# Fitting a nanobody to a BLUF domain

How could a binder cover a greasy surface and still satisfy the charges scattered around it? That was the problem posed by this site on a BLUF domain-containing protein from Flavobacteriaceae. Leucine, proline, isoleucine and phenylalanine lay close to acidic and basic side chains, which are costly to bury without a partner.

The target sequence was: MIHTICYTSKTNNLSKEAVEAIFAKTYTNNSLKNITGILLHGMDDFFQVLEGPEDVIVPLFEDVICKDERHSDIFTIINKPKPKALFANYSSTFNIVRNADQLENLKLYLRANKESTTAEKMQRLLEPFLIVL

The starting nanobody was: QVQLQESGGGLVQAGGSLRLSCAASGSVSSLYLVGWYRQAPGKQRELVAHSYLSGFTLYADSVKGRFTISRDNAKNTVYLQMNSLKPEDTAVYYCNALILTSSGNKGRYWGQGTQVTVSS

Predicted structure:
Amino acid sequence: MIHTICYTSKTNNLSKEAVEAIFAKTYTNNSLKNITGILLHGMDDFFQVLEGPEDVIVPLFEDVICKDERHSDIFTIINKPKPKALFANYSSTFNIVRNADQLENLKLYLRANKESTTAEKMQRLLEPFLIVL
Amino acid sequence: QVQLQESGGGLVQAGGSLRLSCAASGSVSSLYLVGWYRQAPGKQRELVAHSYLSGFTLYADSVKGRFTISRDNAKNTVYLQMNSLKPEDTAVYYCNALILTSSGNKGRYWGQGTQVTVSS
């Protein structure tokens, strides 16, 4: 079983440099822990999916992400085990989505996996990012 | 410029209902993602509901089945129908929206908040 957490949050006017630092750290740390998923920032919102072992994912979310003062208003959309990782075939590493082209590629991938209820929810939740990127 | 204004808050007995409204005014072209948040004294602000332009909605578990978010895009207005109110719902309720302005700019706006007090 692969534990999946999907959430949105607000970043309260982080600078571009601060966001890039978060991106670089998240990419490195999650890739080293074999966590798959995505992190996306648009305007003042984060959107993130984390996939991996429960004993890695849940402490990462509860003890690190939820306590990080660089964002607030964290809303958890998914926090449960899944039969497989949605992003297992998307990339060999954790993914940062920085621009409209990368977001469009993500959207196409989700449409190709439409039988996943996770993918269906994600497509709807990406709407504001498609507008602002 | 663009402003969000909440209304409809007040004092209500447990088990009662209230309907909150949030009207966007000024140079508004479109509302995209809209939502309601609440903050009780001494607590962090929390999401209550989101409404997406597609018609998709999300609710906090604490309000599912009792609260309904809706919108009237022609009037640039967002609503929150709150039924079966509990003392735990006592908070200041804030409207938030991602807005496209008439000049083509996109911004996120917050309302000033409206107090909801639920007495036992």
């Amino acid at each position: 079983m692969i534990h999946t957490i999907c959430y949105t949050s607000k970043t309260n006017n982080l600078s571009k440099e601060a966001v890039e630092a978060i991106f670089a750290k998240t990419y490195t740390n999650n890739s080293l822990k074999n966590i798959t998923g995505i992190l996306l920032h648009g305007m003042d919102d984060f959107f993130q999916v984390l996939e991996g072992p429960e004993d890695v994912i849940v402490p990462l979310f509860e003890d690190v992400i939820c306590k990080d003062e660089r964002h607030s208003d964290i809303f958890t959309i998914i926090n449960k085990p899944k039969p497989k990782a949605l992003f297992a075939n998307y990339s060999s590493t954790f993914n940062i989505v920085r621009n409209a082209d990368q977001l469009e590629n993500l959207k196409l991938y989700l449409r190709a996996n439409k039988e996943s209820t996770t993918a269906e929810k994600m497509q709807r939740l990406l709407e504001p990012f498609l507008i602002v990127l | 410029q663009v402003q969000l204004q909440e209304s409809g808050g007040g004092l209500v007995q447990a088990g009662g209902s209230l309907r909150l409204s949030c009207a966007a005014s000024g140079s508004v072209s479109s509302l995209y993602l809209v939502g309601w948040y609440r903050q009780a004294p001494g607590k962090q602000r929390e999401l209550v509901a989101h409404s997406y332009l597609s018609g998709f909605t999300l609710y906090a578990d604490s309000v599912k089945g009792r609260f309904t978010i809706s919108r009237d895009n022609a009037k640039n207005t967002v609503y929150l129908q709150m039924n079966s109110l509990k003392p735990e719902d006592t908070a200041v309720y804030y409207c938030n929206a991602l807005i496209l302005t008439s000049s083509g700019n996109k911004g996120r706006y917050w309302g000033q908040g409206t107090q909801v007090t639920v007495s036992s």

Residues were numbered sequentially along each chain, not by an antibody scheme. Every structure and outcome here came from computation, with a prediction rather than an experiment deciding each verdict. Each trial modified the reference, the best design up to that point, and was compared with it.

## Trial 1: Y52L and G107S

With Y52L in CDR2 and G107S in CDR3, predicted binding was much weaker. Binder Tyr52 had rested against Leu125, Glu127 and Pro128 in the target's helical region, while Gly107 only grazed target Met43. The variant could not be placed reliably. Losing the broad aromatic ring was a plausible cause, but the pair could not be separated, and both were dropped.

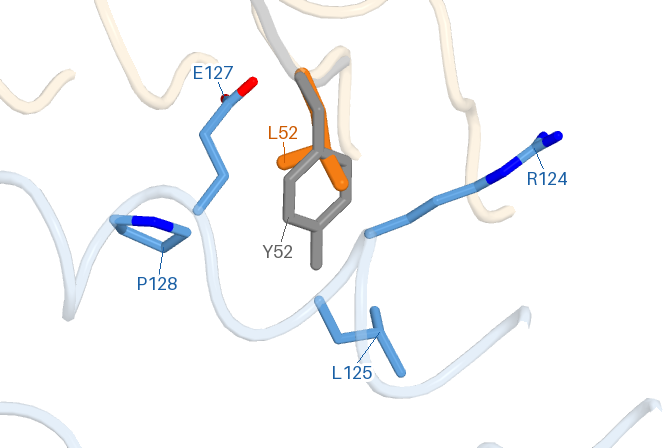
Y52L near target Arg124, Leu125, Glu127 and Pro128, with the variant laid onto the earlier pose, the old side chain gray, the new one orange and target residues blue. Only one of the repeated predictions is pictured each time, with dashes for its possible hydrogen bonds; some don't hold up in repeat predictions, and the text doesn't count them.

## Trial 2: Y32F and R108K

Y32F in CDR1 and R108K in CDR3 came out ahead in the prediction, and both entered the reference. Binder Phe32 lay against target Ile131, as the tyrosine had. Lys108 kept the salt bridge to target Asp45, remained near the like-charged Lys10, and added contact with Met43. Elsewhere, binder Asn96 gained a hydrogen bond to target Lys10, Leu98 reached Ile131, and Arg45 settled against Asp73. The slimmer lysine may have fitted better, though neither substitution was tested alone here.

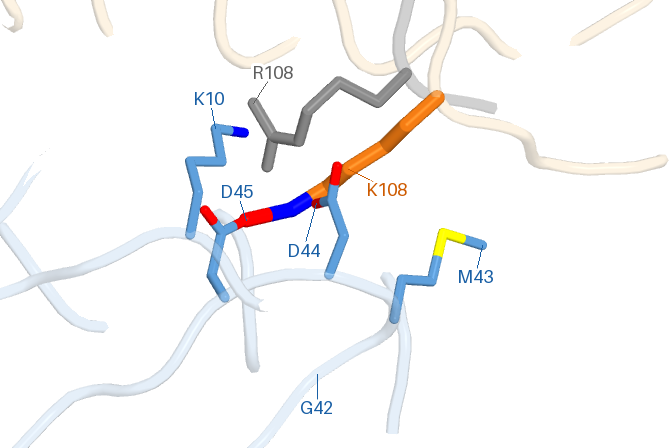
R108K beside target Lys10, Met43 and Asp45.

## Trial 3: F56L

Computed binding went up with F56L in CDR2, and it was carried forward. Leucine touched target Arg124 and Leu125 just as phenylalanine had, and nearby binder Leu58 gained contact with target Ile77. The smaller side chain apparently covered enough surface while letting its neighbor settle.

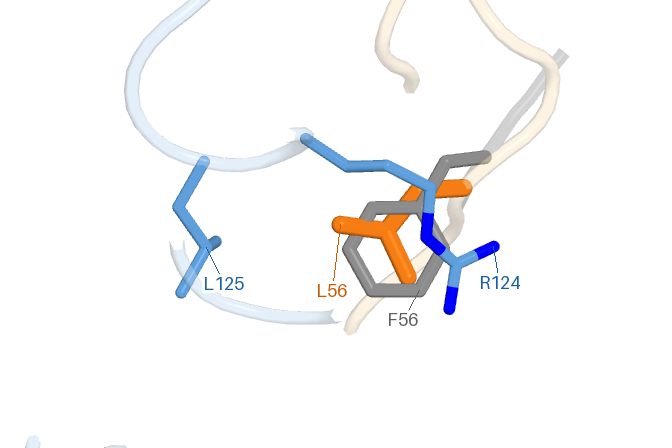
F56L beside target Arg124 and Leu125.

## Trial 4: S54Q

S54Q, also in CDR2, was expected to hurt, so serine stayed. Both residues made a backbone hydrogen bond with target Glu127, and the contacts therefore did not explain the decline. The longer, more flexible glutamine may have been harder to accommodate.

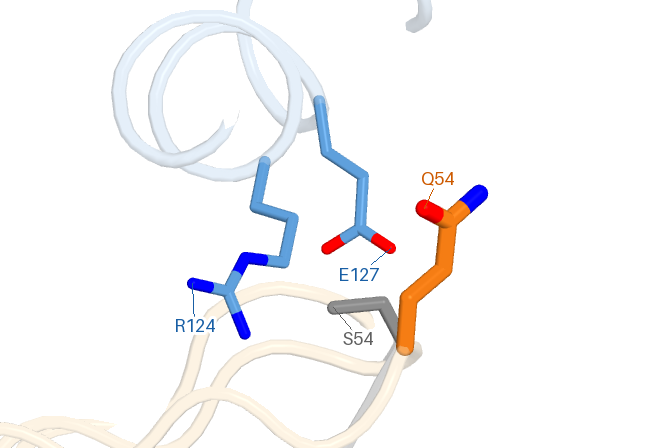
S54Q beside target Arg124 and Glu127.

## Trial 5: H50Y and Y59F

The CDR2 pair H50Y and Y59F was superior by the score and joined the reference. Binder His50 had only brushed target Thr8, whereas Tyr50 leaned on Phe75 in a target strand. Position 59 stayed at the fringe of Phe75 with either ring. The new aromatic contact offered a possible explanation, but the credit belonged to the pair.

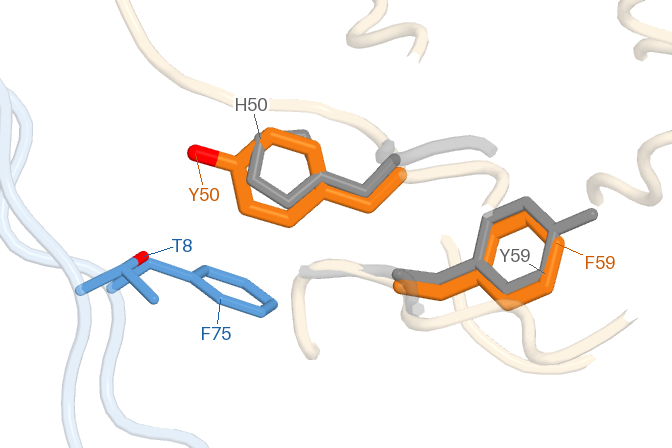
H50Y and Y59F with target Thr8 and Phe75.

## Trial 6: N96Y, L98Y and K106V

N96Y, L98Y and K106V, all in CDR3, sent computed binding sharply down and were discarded. In the reference, Asn96 hydrogen-bonded to target Lys10, Leu98 nestled among Met43, Pro128, Ile131 and Val132, and Lys106 lay along Ile131 and hydrogen-bonded to its backbone. No trustworthy complex emerged. The tyrosines might have crowded the interface, and valine had no side-chain donor to replace lysine's.

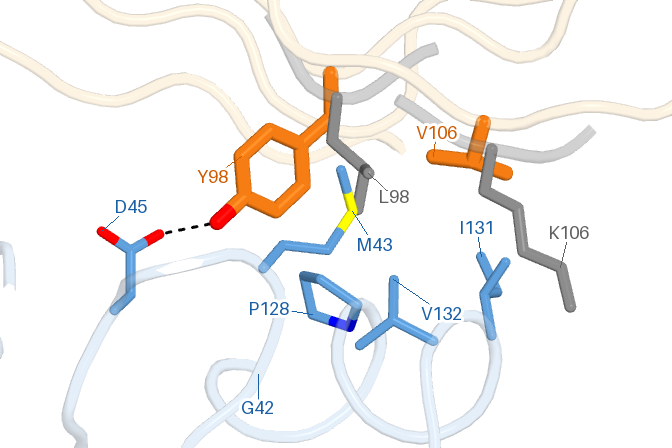
L98Y and K106V near target Met43, Pro128, Ile131 and Val132.

## Trial 7: F32I and L58F

Combining F32I in CDR1 with L58F in CDR2 left the design far behind in the prediction, and neither was kept. Binder Phe32 had covered target Ile131, and Leu58 had met Phe75 and Ile77. The variant's placement was uncertain. Both substitutions preserved hydrophobic character, which suggested that shape mattered at one or both positions.

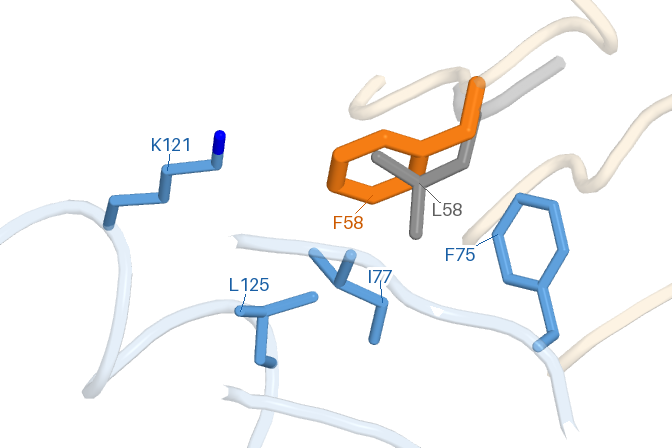
L58F near target Phe75, Ile77, Lys121 and Leu125.

## Trial 8: Y52L

Y52L by itself made predicted binding much weaker, and tyrosine was retained. Binder Tyr52 had spanned target Leu125 and Pro128, but leucine reached only Pro128. The flat ring seemed necessary to cover both. This substitution could thus have been enough to account for the first trial's result.

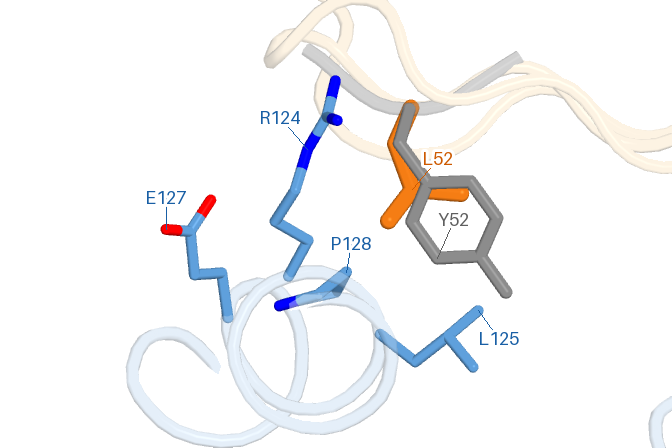
Y52L beside target Arg124, Leu125, Glu127 and Pro128.

## Trial 9: Y52W and G107L

Y52W with G107L was far inferior by the score, and the reference stood. Tryptophan kept the contacts with target Leu125 and Pro128 and even added a hydrogen bond to the Arg124 backbone. Leu107, like glycine, scarcely met target Met43, while binder Leu98 lost Ile131. The bigger ring may have shifted the interface, or replacing glycine may have strained CDR3.

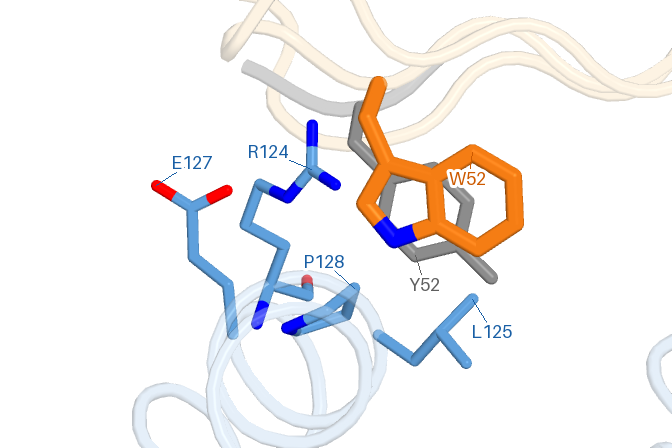
Y52W beside target Arg124, Leu125, Glu127 and Pro128.

## Trial 10: L53F, L98Y and G107A

Computed binding fell steeply with L53F in CDR2 plus L98Y and G107A in CDR3, and all were set aside. Position 53 lost its backbone hydrogen bond with target Glu127. Tyr98 held target Met43 and Val132 but gave up Pro128 and Ile131, suggesting that a ring fitted this hydrophobic patch poorly. Ala107 made no lasting contact, and framework Tyr37 slipped off target Asp73. No single loss could take the blame.

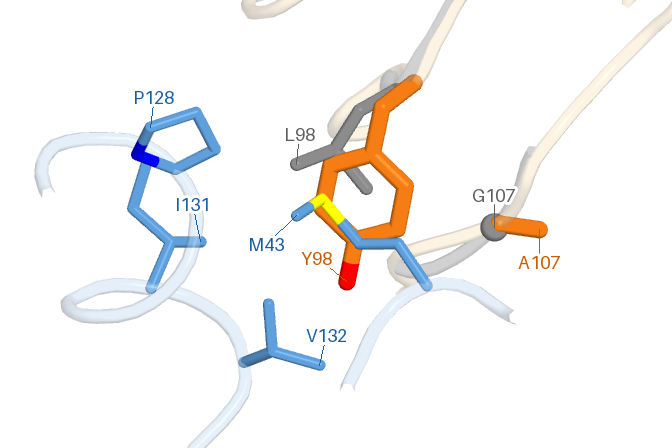
L98Y and G107A with target Met43, Pro128, Ile131 and Val132.

## Trial 11: L33I

L33I in CDR1 was expected to hurt badly, so leucine remained. Either isomer touched target Pro128, but with isoleucine present, binder Leu98 no longer did. Moving the branch closer to the backbone may have disturbed how these binder residues fitted together around the proline.

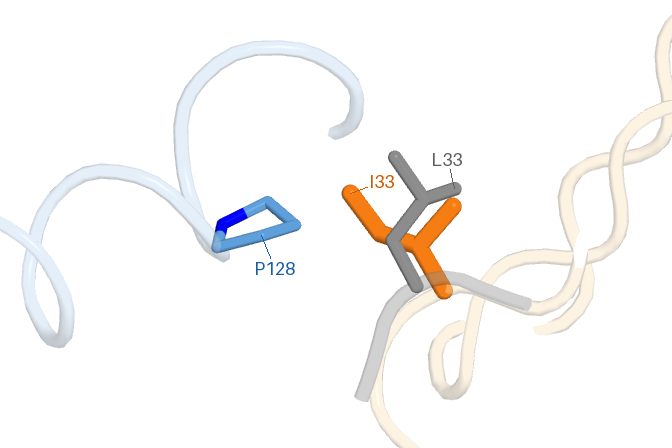
L33I beside target Pro128.

## Trial 12: N96E

Predicted binding was stronger with N96E in CDR3, which became part of the reference. The hydrogen bond to target Lys10 turned into a salt bridge, although binder Leu98 lost touch with Met43. A negative charge probably suited this spot because binder Lys108 also sat near Lys10, and glutamate could offset their repulsion.

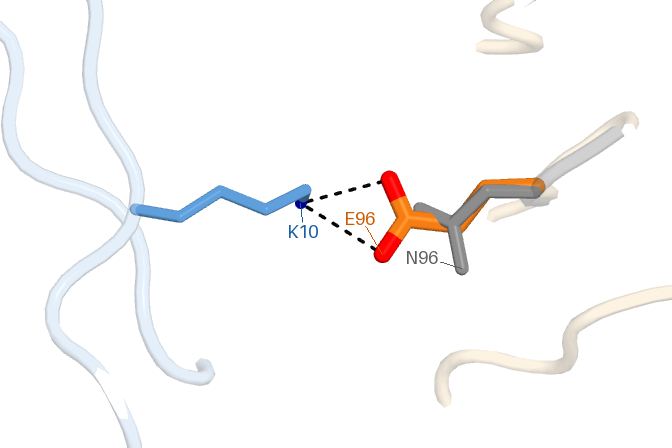
N96E beside target Lys10.

## Trial 13: Y50H, L53I and L58V

Y50H, L53I and L58V, all in CDR2, together came out ahead in the prediction and were adopted. The restored His50 now touched both Thr8 and Phe75 of the target. Ile53 rested against target Glu127, which leucine by then only skimmed, and the smaller Val58 still reached Phe75 and Ile77. Binder Ser54 also gained contact with target Arg124. The loop appeared to seat better as a whole, so this did not prove histidine better than tyrosine.

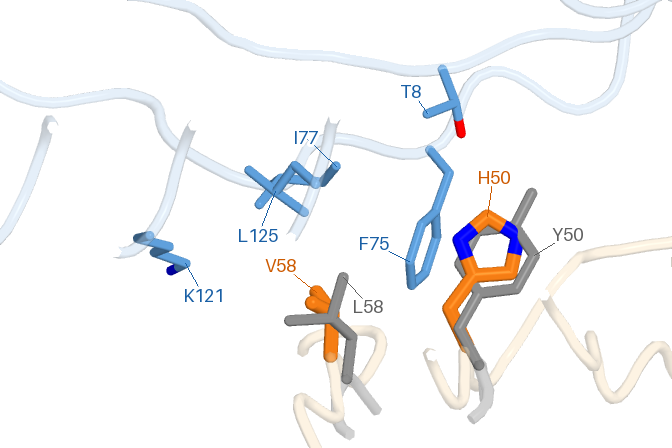
L58V and Y50H with target Thr8, Phe75, Ile77, Lys121 and Leu125.

## Trial 14: L56F and L98F

L56F in CDR2 and L98F in CDR3 drove computed binding far down, and both leucines stayed. Phe56 touched the same target residues as leucine: Lys121, Arg124 and Leu125. Phe98 kept Ile131 and Val132 but exchanged Pro128 for Met43. Meanwhile, binder His50 lost target Thr8 and Phe75, and Ser54 lost Arg124. The added bulk may have lifted CDR2 away, consistent with the earlier preference for leucine at 56.

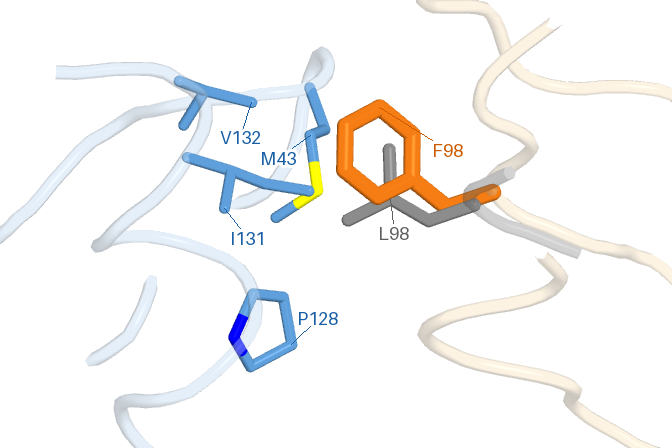
L98F beside target Met43, Pro128, Ile131 and Val132.

## Trial 15: F32M, S54W and V58N

F32M in CDR1, with S54W and V58N in CDR2, was heavily inferior by the score and went no further. Binder Phe32 had covered target Ile131, Ser54 had touched Arg124 and hydrogen-bonded with Glu127, and Val58 had met Phe75 and Ile77. The variant found no dependable binding position. A lost ring, a bulky tryptophan and a polar amide facing hydrophobic residues were all possible causes.

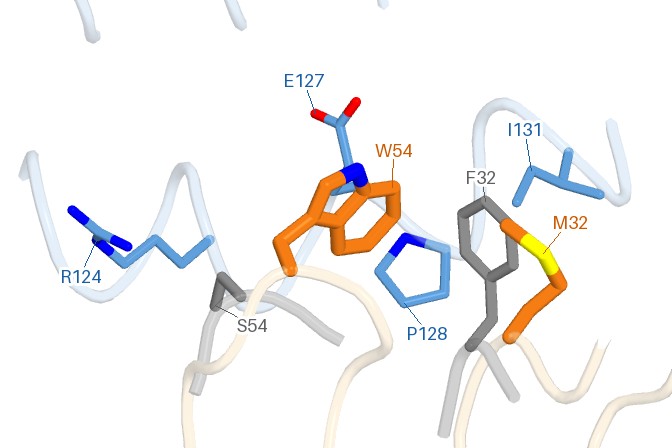
S54W and F32M near target Arg124, Glu127, Pro128 and Ile131.

## Trial 16: F32Y

F32Y left predicted binding essentially unchanged, and the reference kept phenylalanine. Tyrosine held target Ile131 and also reached Glu127, while binder Ser54 traded its hydrogen bonds with Glu127 for a backbone hydrogen bond with Arg124. Either ring seemed acceptable. This hinted that R108K had driven the second trial's gain, although the surrounding sequence had since changed.

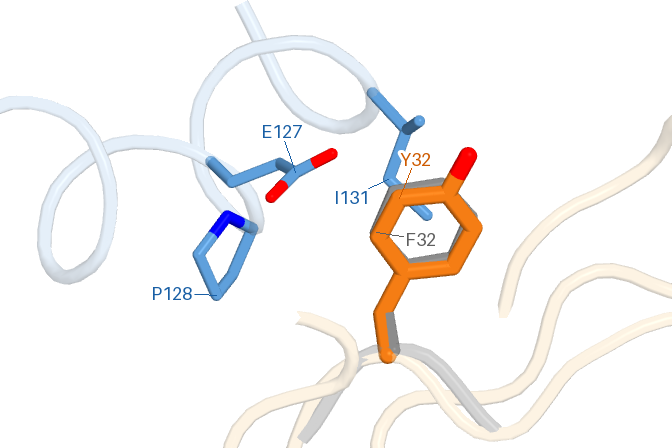
F32Y beside target Glu127, Pro128 and Ile131.

## Trial 17: Y52E and I53V

With Y52E and I53V in CDR2, the design fell far behind in the prediction, and neither was accepted. Binder Tyr52 had covered target Leu125 and Pro128, with Ile53 against Glu127. The variant yielded no credible arrangement. Glutamate probably suited the site poorly, replacing a ring with a charge near the acidic Glu127, though valine's part remained unknown.

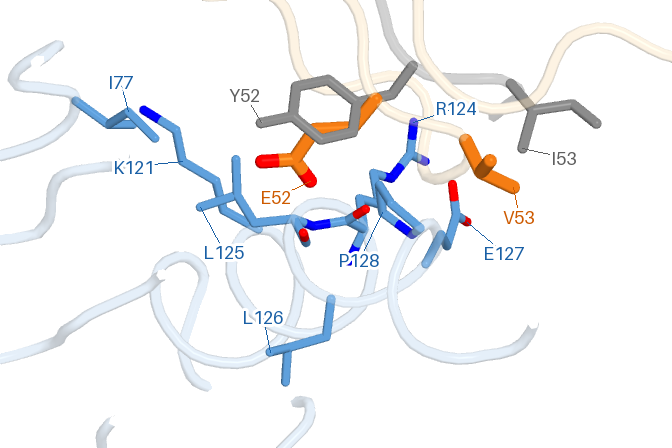
Y52E and I53V near target Arg124, Leu125, Glu127 and Pro128, with the variant laid onto the earlier pose.

## What the predictions favored

The best design was the one from trial 13, carrying Y32F, L53I, F56L, L58V, Y59F, N96E and R108K. Its interface was confidently modelled, and its predicted binding was much stronger than at the start.

Its sequence was: QVQLQESGGGLVQAGGSLRLSCAASGSVSSLFLVGWYRQAPGKQRELVAHSYISGLTVFADSVKGRFTISRDNAKNTVYLQMNSLKPEDTAVYYCEALILTSSGNKGKYWGQGTQVTVSS

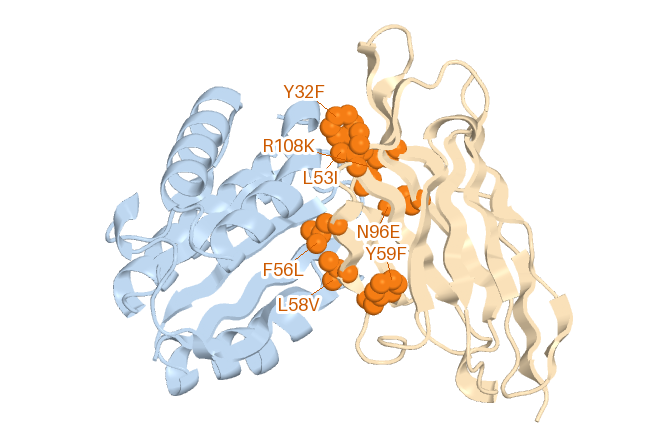
The whole final complex, with the target pale blue, the binder pale orange and the side chains that differ from the start as orange spheres.

On the target's helical surface, the predictions favored binder Tyr52 across Leu125 and Pro128, Leu33 against Pro128, and Leu98 among Pro128, Ile131 and Val132. Target Ile131 took either phenylalanine or tyrosine at binder position 32, alongside Lys106, which hydrogen-bonded to its backbone. Around target Arg124 and Glu127, the preferred design used a small Ser54 flanked by aliphatic Ile53 and Leu56.

Over the strands and loops, binder Leu47, His50 and Val58 covered target Phe75, and Tyr37 and Trp110 lay against Lys10. The predictions also favored matched charges: binder Glu96 with target Lys10, Lys108 with Asp45, and the untested framework Arg45 with Asp73.

The clearest things to avoid were leucine at binder position 52, isoleucine at 33, glutamine at 54 and phenylalanine at 56. Rings at 98 and replacements for Gly107 also accompanied large predicted losses, though never in isolation. Overall, the predictions favored paired charges and closely fitted hydrophobic side chains over added bulk.